# Shaping a minibinder against a clostridial HTH domain-containing protein

A tyrosine near the start of a helix is the landmark of this site on the target, an HTH domain-containing protein from Clostridium. Its ring offers a broad packing surface beside a largely hydrophobic helical face.

Target sequence: MIEKKTLEETKTISYEEAIKIGIREGINYIKEQEYYKTKKRYDRRLRNTRLLLKHYRGLKAHNKIANNIIDKIYDENAIDVLDDIEAVNDEEQYVQALSRTKIRTLVIVGHINKAIKYYESICESEGRVKERRYKIIKYMYIDPSKDDITPTYEQVAEHFDLSVKTVGRDVREAVEDLSILFFGIDGIKL

Starting binder, 83 residues: GLEDFTFKQKLRMFYFLVGLLYVFGSKKVREKMFEALAEKGFKSTADLTEEKAIPLIEALAVLMKKYFGEEKYERIYNFYERQ

Modelled complex:
């Protein structure tokens, strides 16, 4: 297999700093909009962000992504799928709706993967507190886990030598940023 | 016009447009963005000077209007004008 860098990939490396600053400015723009602050939608987006993270490993494991399959499904809009199921209250029904078809699962996992990579990239450039925040999310939801179990806040606090209160704050802040990246079309209203 | 914005307003607006086009633009839109930045001599954040800010914003505004619409561009413009 020949590894090729596209023009886009080469330019991304060249402009990395501007892109990271731009992603953070986009998050800040959304947080300042009145429609983002509508309490019912805000609470629902945070809840659904936590559900997506909680089930990320399972969704990814059941989705053995081949690059050629992803190329064939770019007509499906991940945000429209997430909007269609936003109001589902039951966790089991929400997860089932995400994995209703192989195509839907692939679209959602691809979108979530991109958002997590963007979040990692900006956190690594924004200082040690932000970098720790991402490492906590990675440890809880992304890294392989024993029996696919999410660590408790107490276990996370012990692992990172932090207070449980600090872990809670870091997770809350990360979930807020990630909710904007996951649900960004609604937030930006483009 | 943009001439009436402070330098800080221009910087924030420029970076917002970069972030928006990169995250929500297609691969083609992102490539057009990089071409436009290169054409205006932008290679790194150090190139965003008072003299280059307006030409850079205007180049990205063309892409924003074309791919996302003039109404959405005007909302962004009005937001940063008030900052």

All structures and binding effects described here were computed, not measured.

That tyrosine, target Y15, initially lay against binder F34, L37 and F42, while the binder's first helix ran along the target from A18 to Y29. Each candidate was built on and compared with the template, the best design up to that point. Substitutions always refer to the binder.

## Candidate 1: Y15K+T45V+E50D

The binder's own Y15, in helix 1, rested on target A18 and I21. Strand residue T45 met target E17 and A18, while E50 in helix 3 had no steady partner. The predicted effect was strongly negative, and no reliable complex emerged. Placing a charge against a hydrophobic patch may have been costly, though the substitutions were not tested separately.

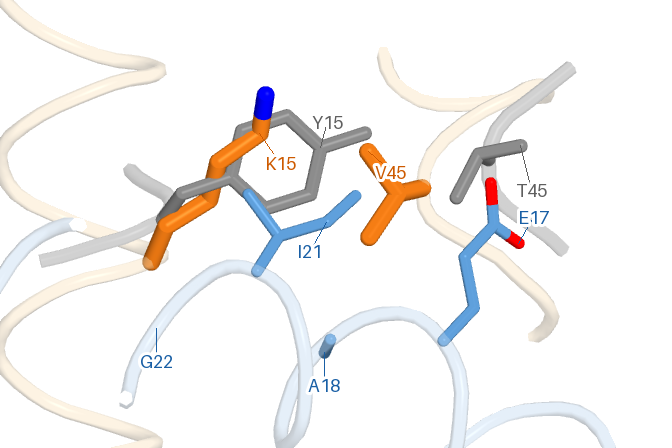
Y15K+T45V near target E17, A18 and I21, with old side chains gray, new ones orange and target residues blue. Here and below, any dashes link polar atoms that lie close in one sampled model; the description keeps to bonds found in a majority of the models.

## Candidate 2: F34S+L37Y

In helix 2, F34 touched target K11, Y15 and I19, and L37 leaned on target Y15. The predicted effect was neutral, so the template stayed. In a shifted pose, S34 retained only target Y15, while Y37 met target Y15 and A18 and hydrogen-bonded to the target's I13 backbone. The added ring may have compensated for the removed one.

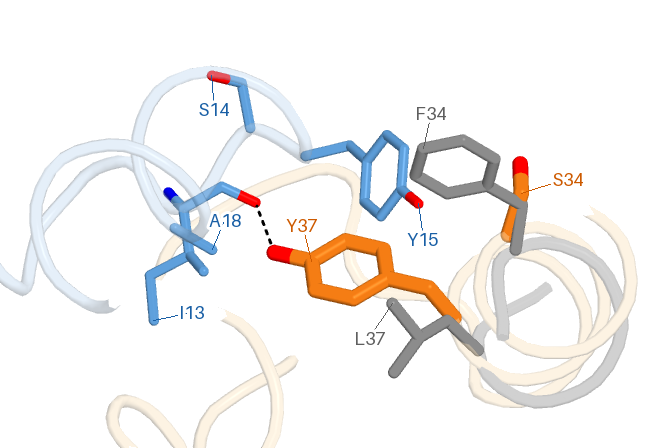
F34S+L37Y near target I13, Y15 and A18, with the old binder overlaid on the new pose.

## Candidate 3: E31I+L37Q

E31 in helix 2 sat near the like-charged target E8, and L37 covered part of target Y15. This pair had a strongly negative predicted effect. The binder could not be placed with confidence. Polar glutamine may have suited the tyrosine ring poorly, outweighing any relief of repulsion.

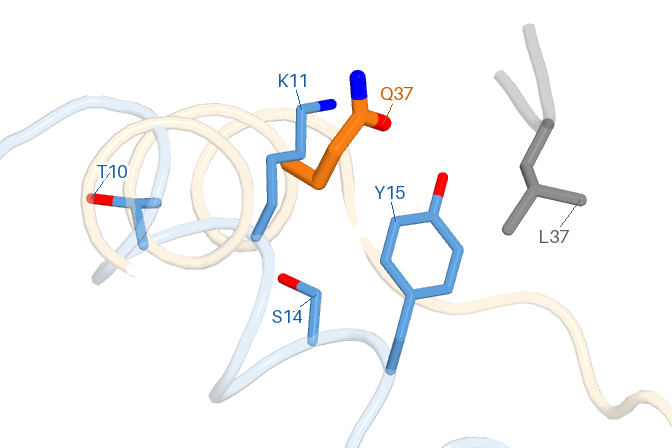
L37Q near target K11 and Y15, with the variant overlaid on the earlier pose.

## Candidate 4: Y22F+F34I+K43Q

Y22 in helix 1 contacted target T12, I19 and Y118, F34 met target K11, Y15 and I19, and loop residue K43 grazed target S14 and Y15. The predicted effect was sharply negative. No dependable pose remained to explain it, although losing the hydroxyl of Y22 is one possible cause.

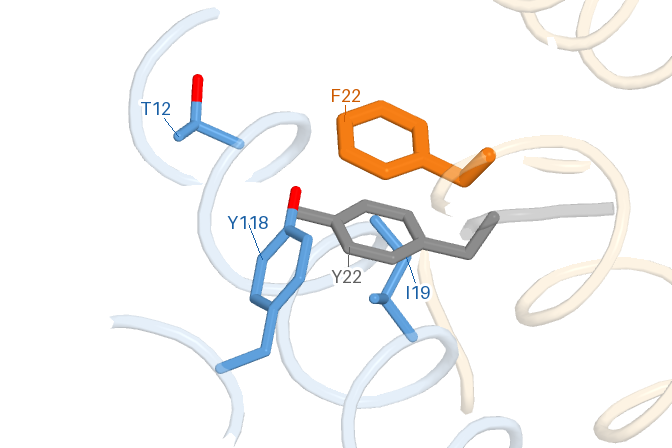
Y22F beside target T12, I19 and Y118.

## Candidate 5: A38D+Y80L

A38 in helix 2 brushed target K11 and Y15. Y80 in helix 4 lay against target E25 and Y29, hydrogen-bonding to the glutamate. Here the predicted effect was negative, and the binding mode became uncertain. Leucine cannot form that hydrogen bond, and aspartate is costly to shield from water, so either could have contributed.

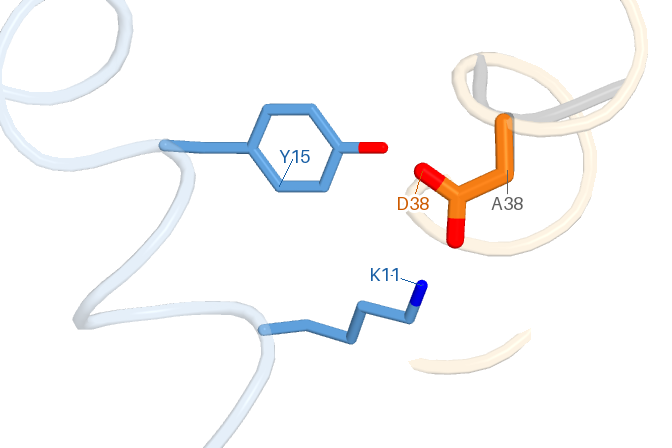
A38D near target K11 and Y15, with the variant superimposed on the earlier pose.

## Candidate 6: Y15F+V23A

Within helix 1, binder Y15 touched target A18 and I21, and V23 touched target I23 and Y118. The predicted effect was positive, and this candidate became the template. F15 kept the same partners, whereas A23 kept only target Y118. The contacts do not explain the gain, though a ring without a hydroxyl may better suit that nonpolar patch.

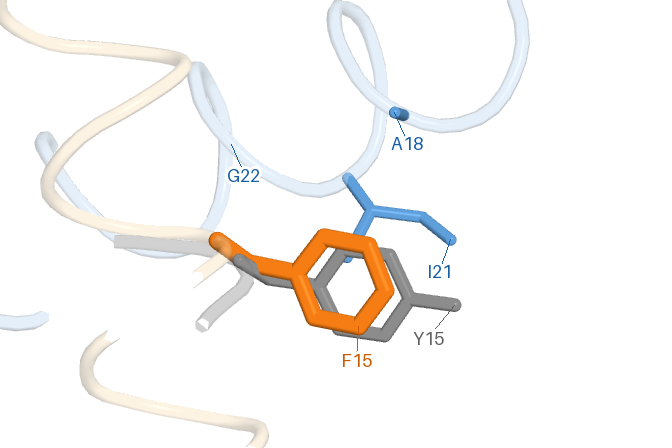
Y15F beside target A18, I21 and G22.

## Candidate 7: K8E+A23F

K8, early in helix 1, had no lasting contact, and A23 reached only target Y118. With a positive predicted effect, both substitutions entered the template. F23 nestled among target I23, H111, K114, A115 and L181, with a backbone hydrogen bond to target K114. E8 still had no steady partner. Filling this largely hydrophobic pocket is the likelier explanation, but the charge reversal may also have mattered.

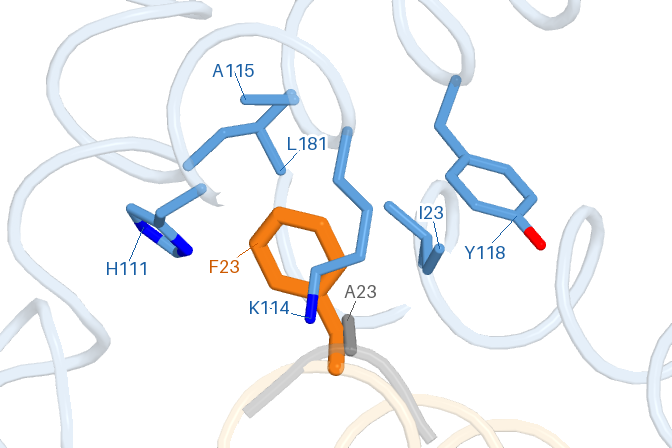
A23F among target I23, H111, K114, A115, Y118 and L181.

## Candidate 8: V18M+F23Y+F42M

V18 in helix 1 met target A18 and I19, F23 occupied its pocket, and loop residue F42 covered target Y15 and A18. The predicted effect proved negative. Y23 hydrogen-bonded to the target's L181 backbone and met target Y118, but left target H111 and A115. M18 traded target A18 for Y15, and M42 lost target A18 and a backbone hydrogen bond to target Y15. The new bond apparently did not repay the disturbed packing.

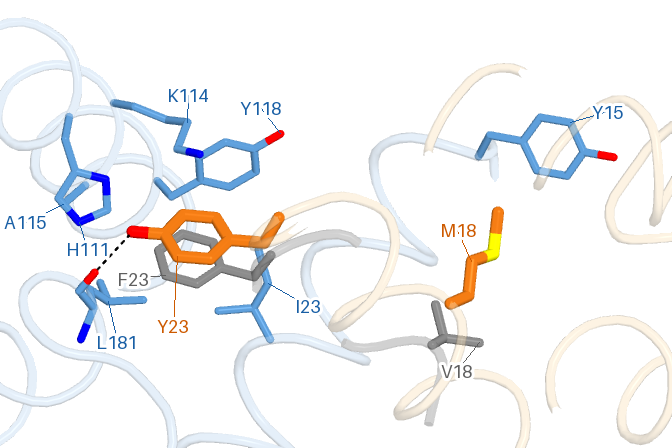
V18M+F23Y near target Y15, I23, K114, Y118 and L181.

## Candidate 9: R12K+F34E

R12 in helix 1 formed a salt bridge with target E25, and F34 lay against target K11, Y15 and I19. A large negative predicted effect followed. K12 touched target E25 without the bridge, E34 retained only target Y15, and binder Y22 lost target T12 and Y118. Serine at 34 had been tolerated alongside L37Y, so the trouble may have been the new charge, an uncompensated loss of the ring, or the broken bridge.

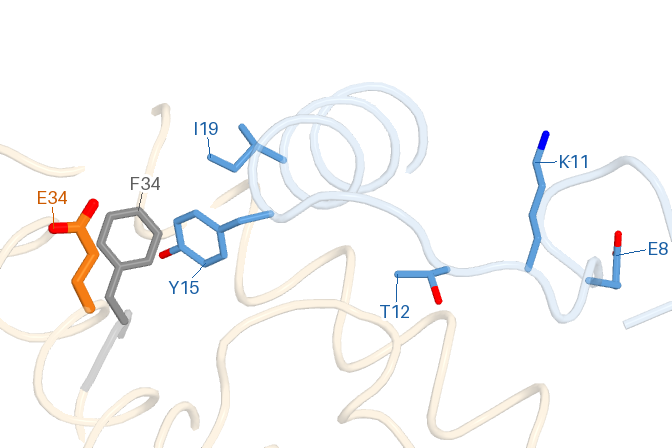
F34E near target K11, Y15 and I19.

## Candidate 10: V18I+F24Y

On helix 1, V18 contacted target A18 and I19, and F24 contacted target I79, G184 and I185. The predicted effect was negligible, and neither substitution was kept. I18 had the same partners, while Y24 exchanged target G184 for H111 and hydrogen-bonded to the target's I180 backbone. Both positions seemed to accept slightly larger residues without net benefit.

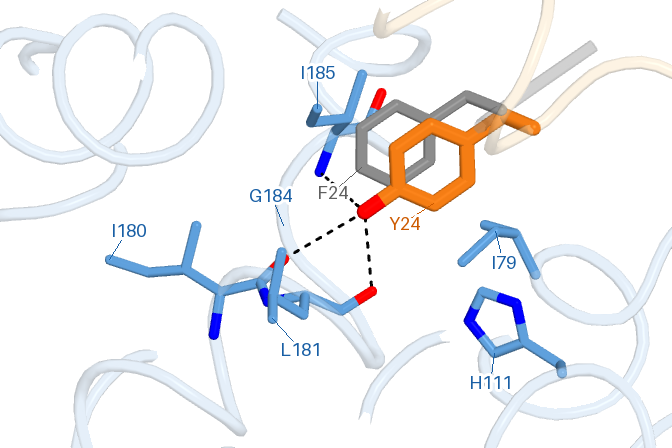
F24Y among target I79, H111, I180 and I185.

## Candidate 11: L20E+R30E

L20 in helix 1 rested on target I188. R30 in helix 2 formed salt bridges with target E8 and D71 but sat near the positive target K114. The predicted effect came out negative. E30 paired with target K114 instead, and E20 merely grazed target I185. The new salt bridge probably could not replace the former bridges and the leucine's hydrophobic contact.

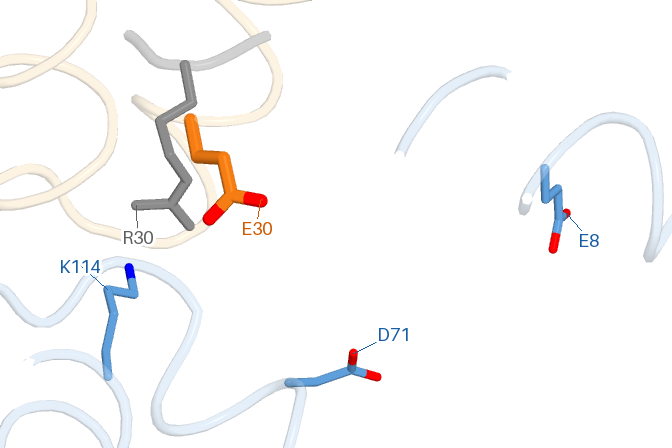
R30E near target E8, D71 and K114.

## Candidate 12: K27E+R75Q

K27 in helix 2 skimmed target E8, D71, K72 and D75, and R75 in helix 4 skimmed target Y29 and G187. Together the substitutions had a negative predicted effect. E27 held no steady contact, Q75 only brushed target Y29, and binder R30 lost its bridge to target E8. The mostly acidic patch may have repelled the glutamate.

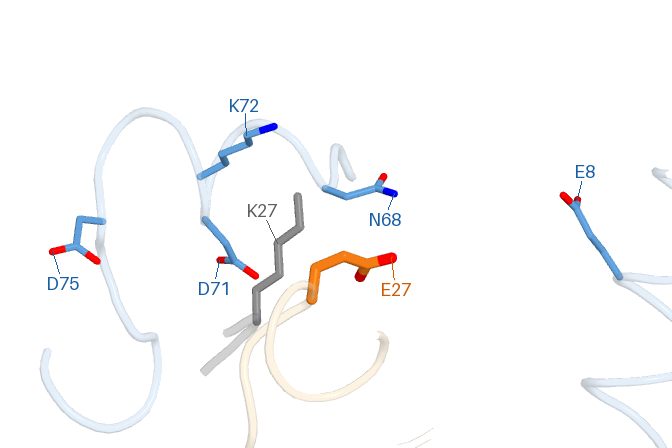
K27E near target E8, D71, K72 and D75.

## Candidate 13: K43I+K72A

Loop residue K43 lightly touched target S14 and Y15. Binder K72, in helix 4, lay along target I188, K189 and L190, hydrogen-bonding to that segment's backbone. The predicted effect was essentially nil, leaving the template unchanged. I43 remained peripheral, and A72 kept only its packing against target I188. Hydrogen bonds to a possibly mobile chain end may have been worth little.

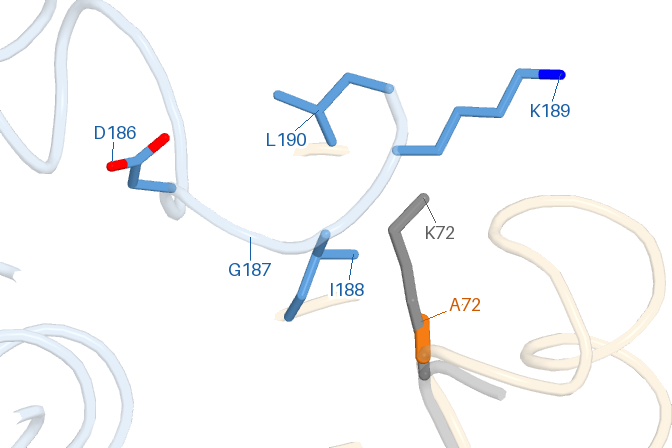
K72A beside target I188, K189 and L190.

## Candidate 14: Y22I+Y80F

Y22 sat against target T12, I19 and Y118, while Y80 met target Y29 and hydrogen-bonded to target E25. The predicted effect was heavily negative, with no trustworthy pose. Both side chains lost their ability to hydrogen-bond, echoing candidates 4 and 5 and suggesting that a polar ring mattered at one or both positions.

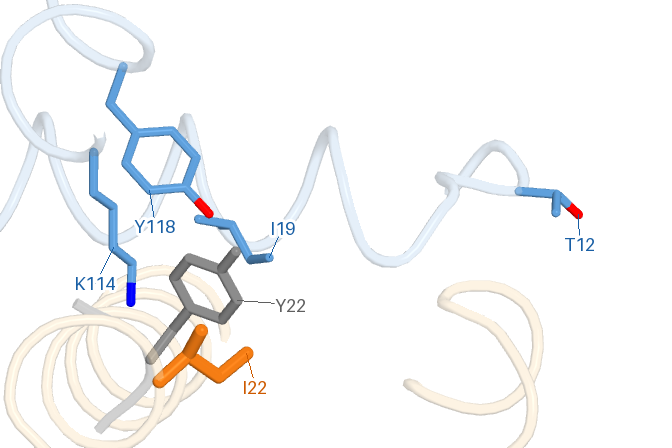
Y22I near target T12, I19, K114 and Y118.

## Candidate 15: F16V+Y22H+D47P

F16 in helix 1 contacted target E25, G26, Y29 and I188. Y22 contacted target T12, I19 and Y118, and strand residue D47 had no steady partner. The predicted effect was positive, making this the template. The pose shifted: V16 kept target E25 and Y29, H22 kept target I19 and Y118 and hydrogen-bonded to the latter, and P47 grazed target K11 and T12. Binder F15 also gained target I13 and E25, and F23 gained target Y118. Smaller side chains may have let the helix settle differently, but no substitution can be credited alone.

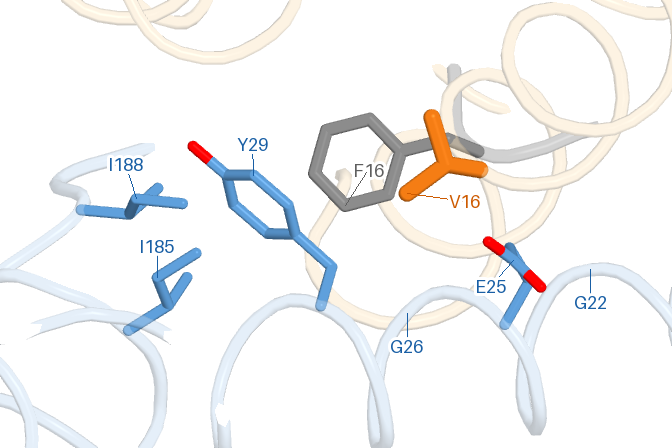
F16V near target E25, G26, Y29 and I188.

## The resulting design

Candidate 15 was the best overall. It carried K8E+Y15F+F16V+Y22H+V23F+D47P, whose combined predicted effect relative to the start was strongly positive.

Final sequence: GLEDFTFEQKLRMFFVLVGLLHFFGSKKVREKMFEALAEKGFKSTAPLTEEKAIPLIEALAVLMKKYFGEEKYERIYNFYERQ

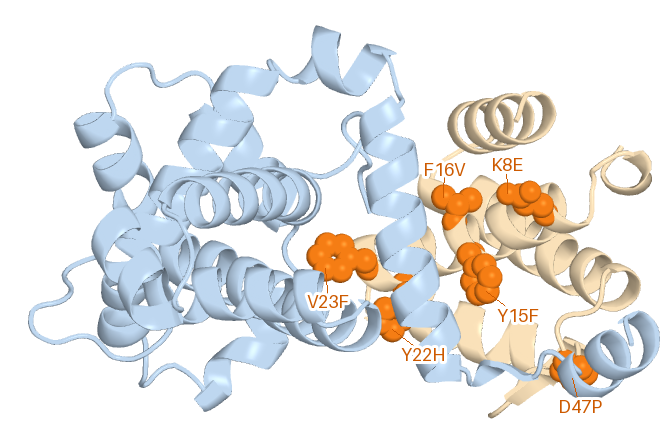
The whole final complex, with the target pale blue, the binder pale orange and side chains that differ from the start as orange spheres.

## What this target wants from a binder

The predictions favor a first helix that presents phenylalanine at 15 to target A18 and I21, and phenylalanine at 23 to the pocket around target I23, A115 and L181. At 22 they favor a polar ring beside target Y118, while valine suffices at 16 and 18, and 24 accepts phenylalanine or tyrosine.

Target Y15 appears best served by hydrophobic or aromatic cover from binder positions 34, 37 and 42. Nearby, binder S44, A46 and L48 paired with the target's backbone in the final model. For target E25, the predictions favor a salt bridge from arginine at 12 and a hydrogen bond from tyrosine at 80.

They disfavor charges at the hydrophobic positions 15, 20 and 34, acidic residues at 27, 30 and 38, and purely nonpolar side chains at 22 and 80. Because substitutions always came in groups, each of these preferences remains an inference.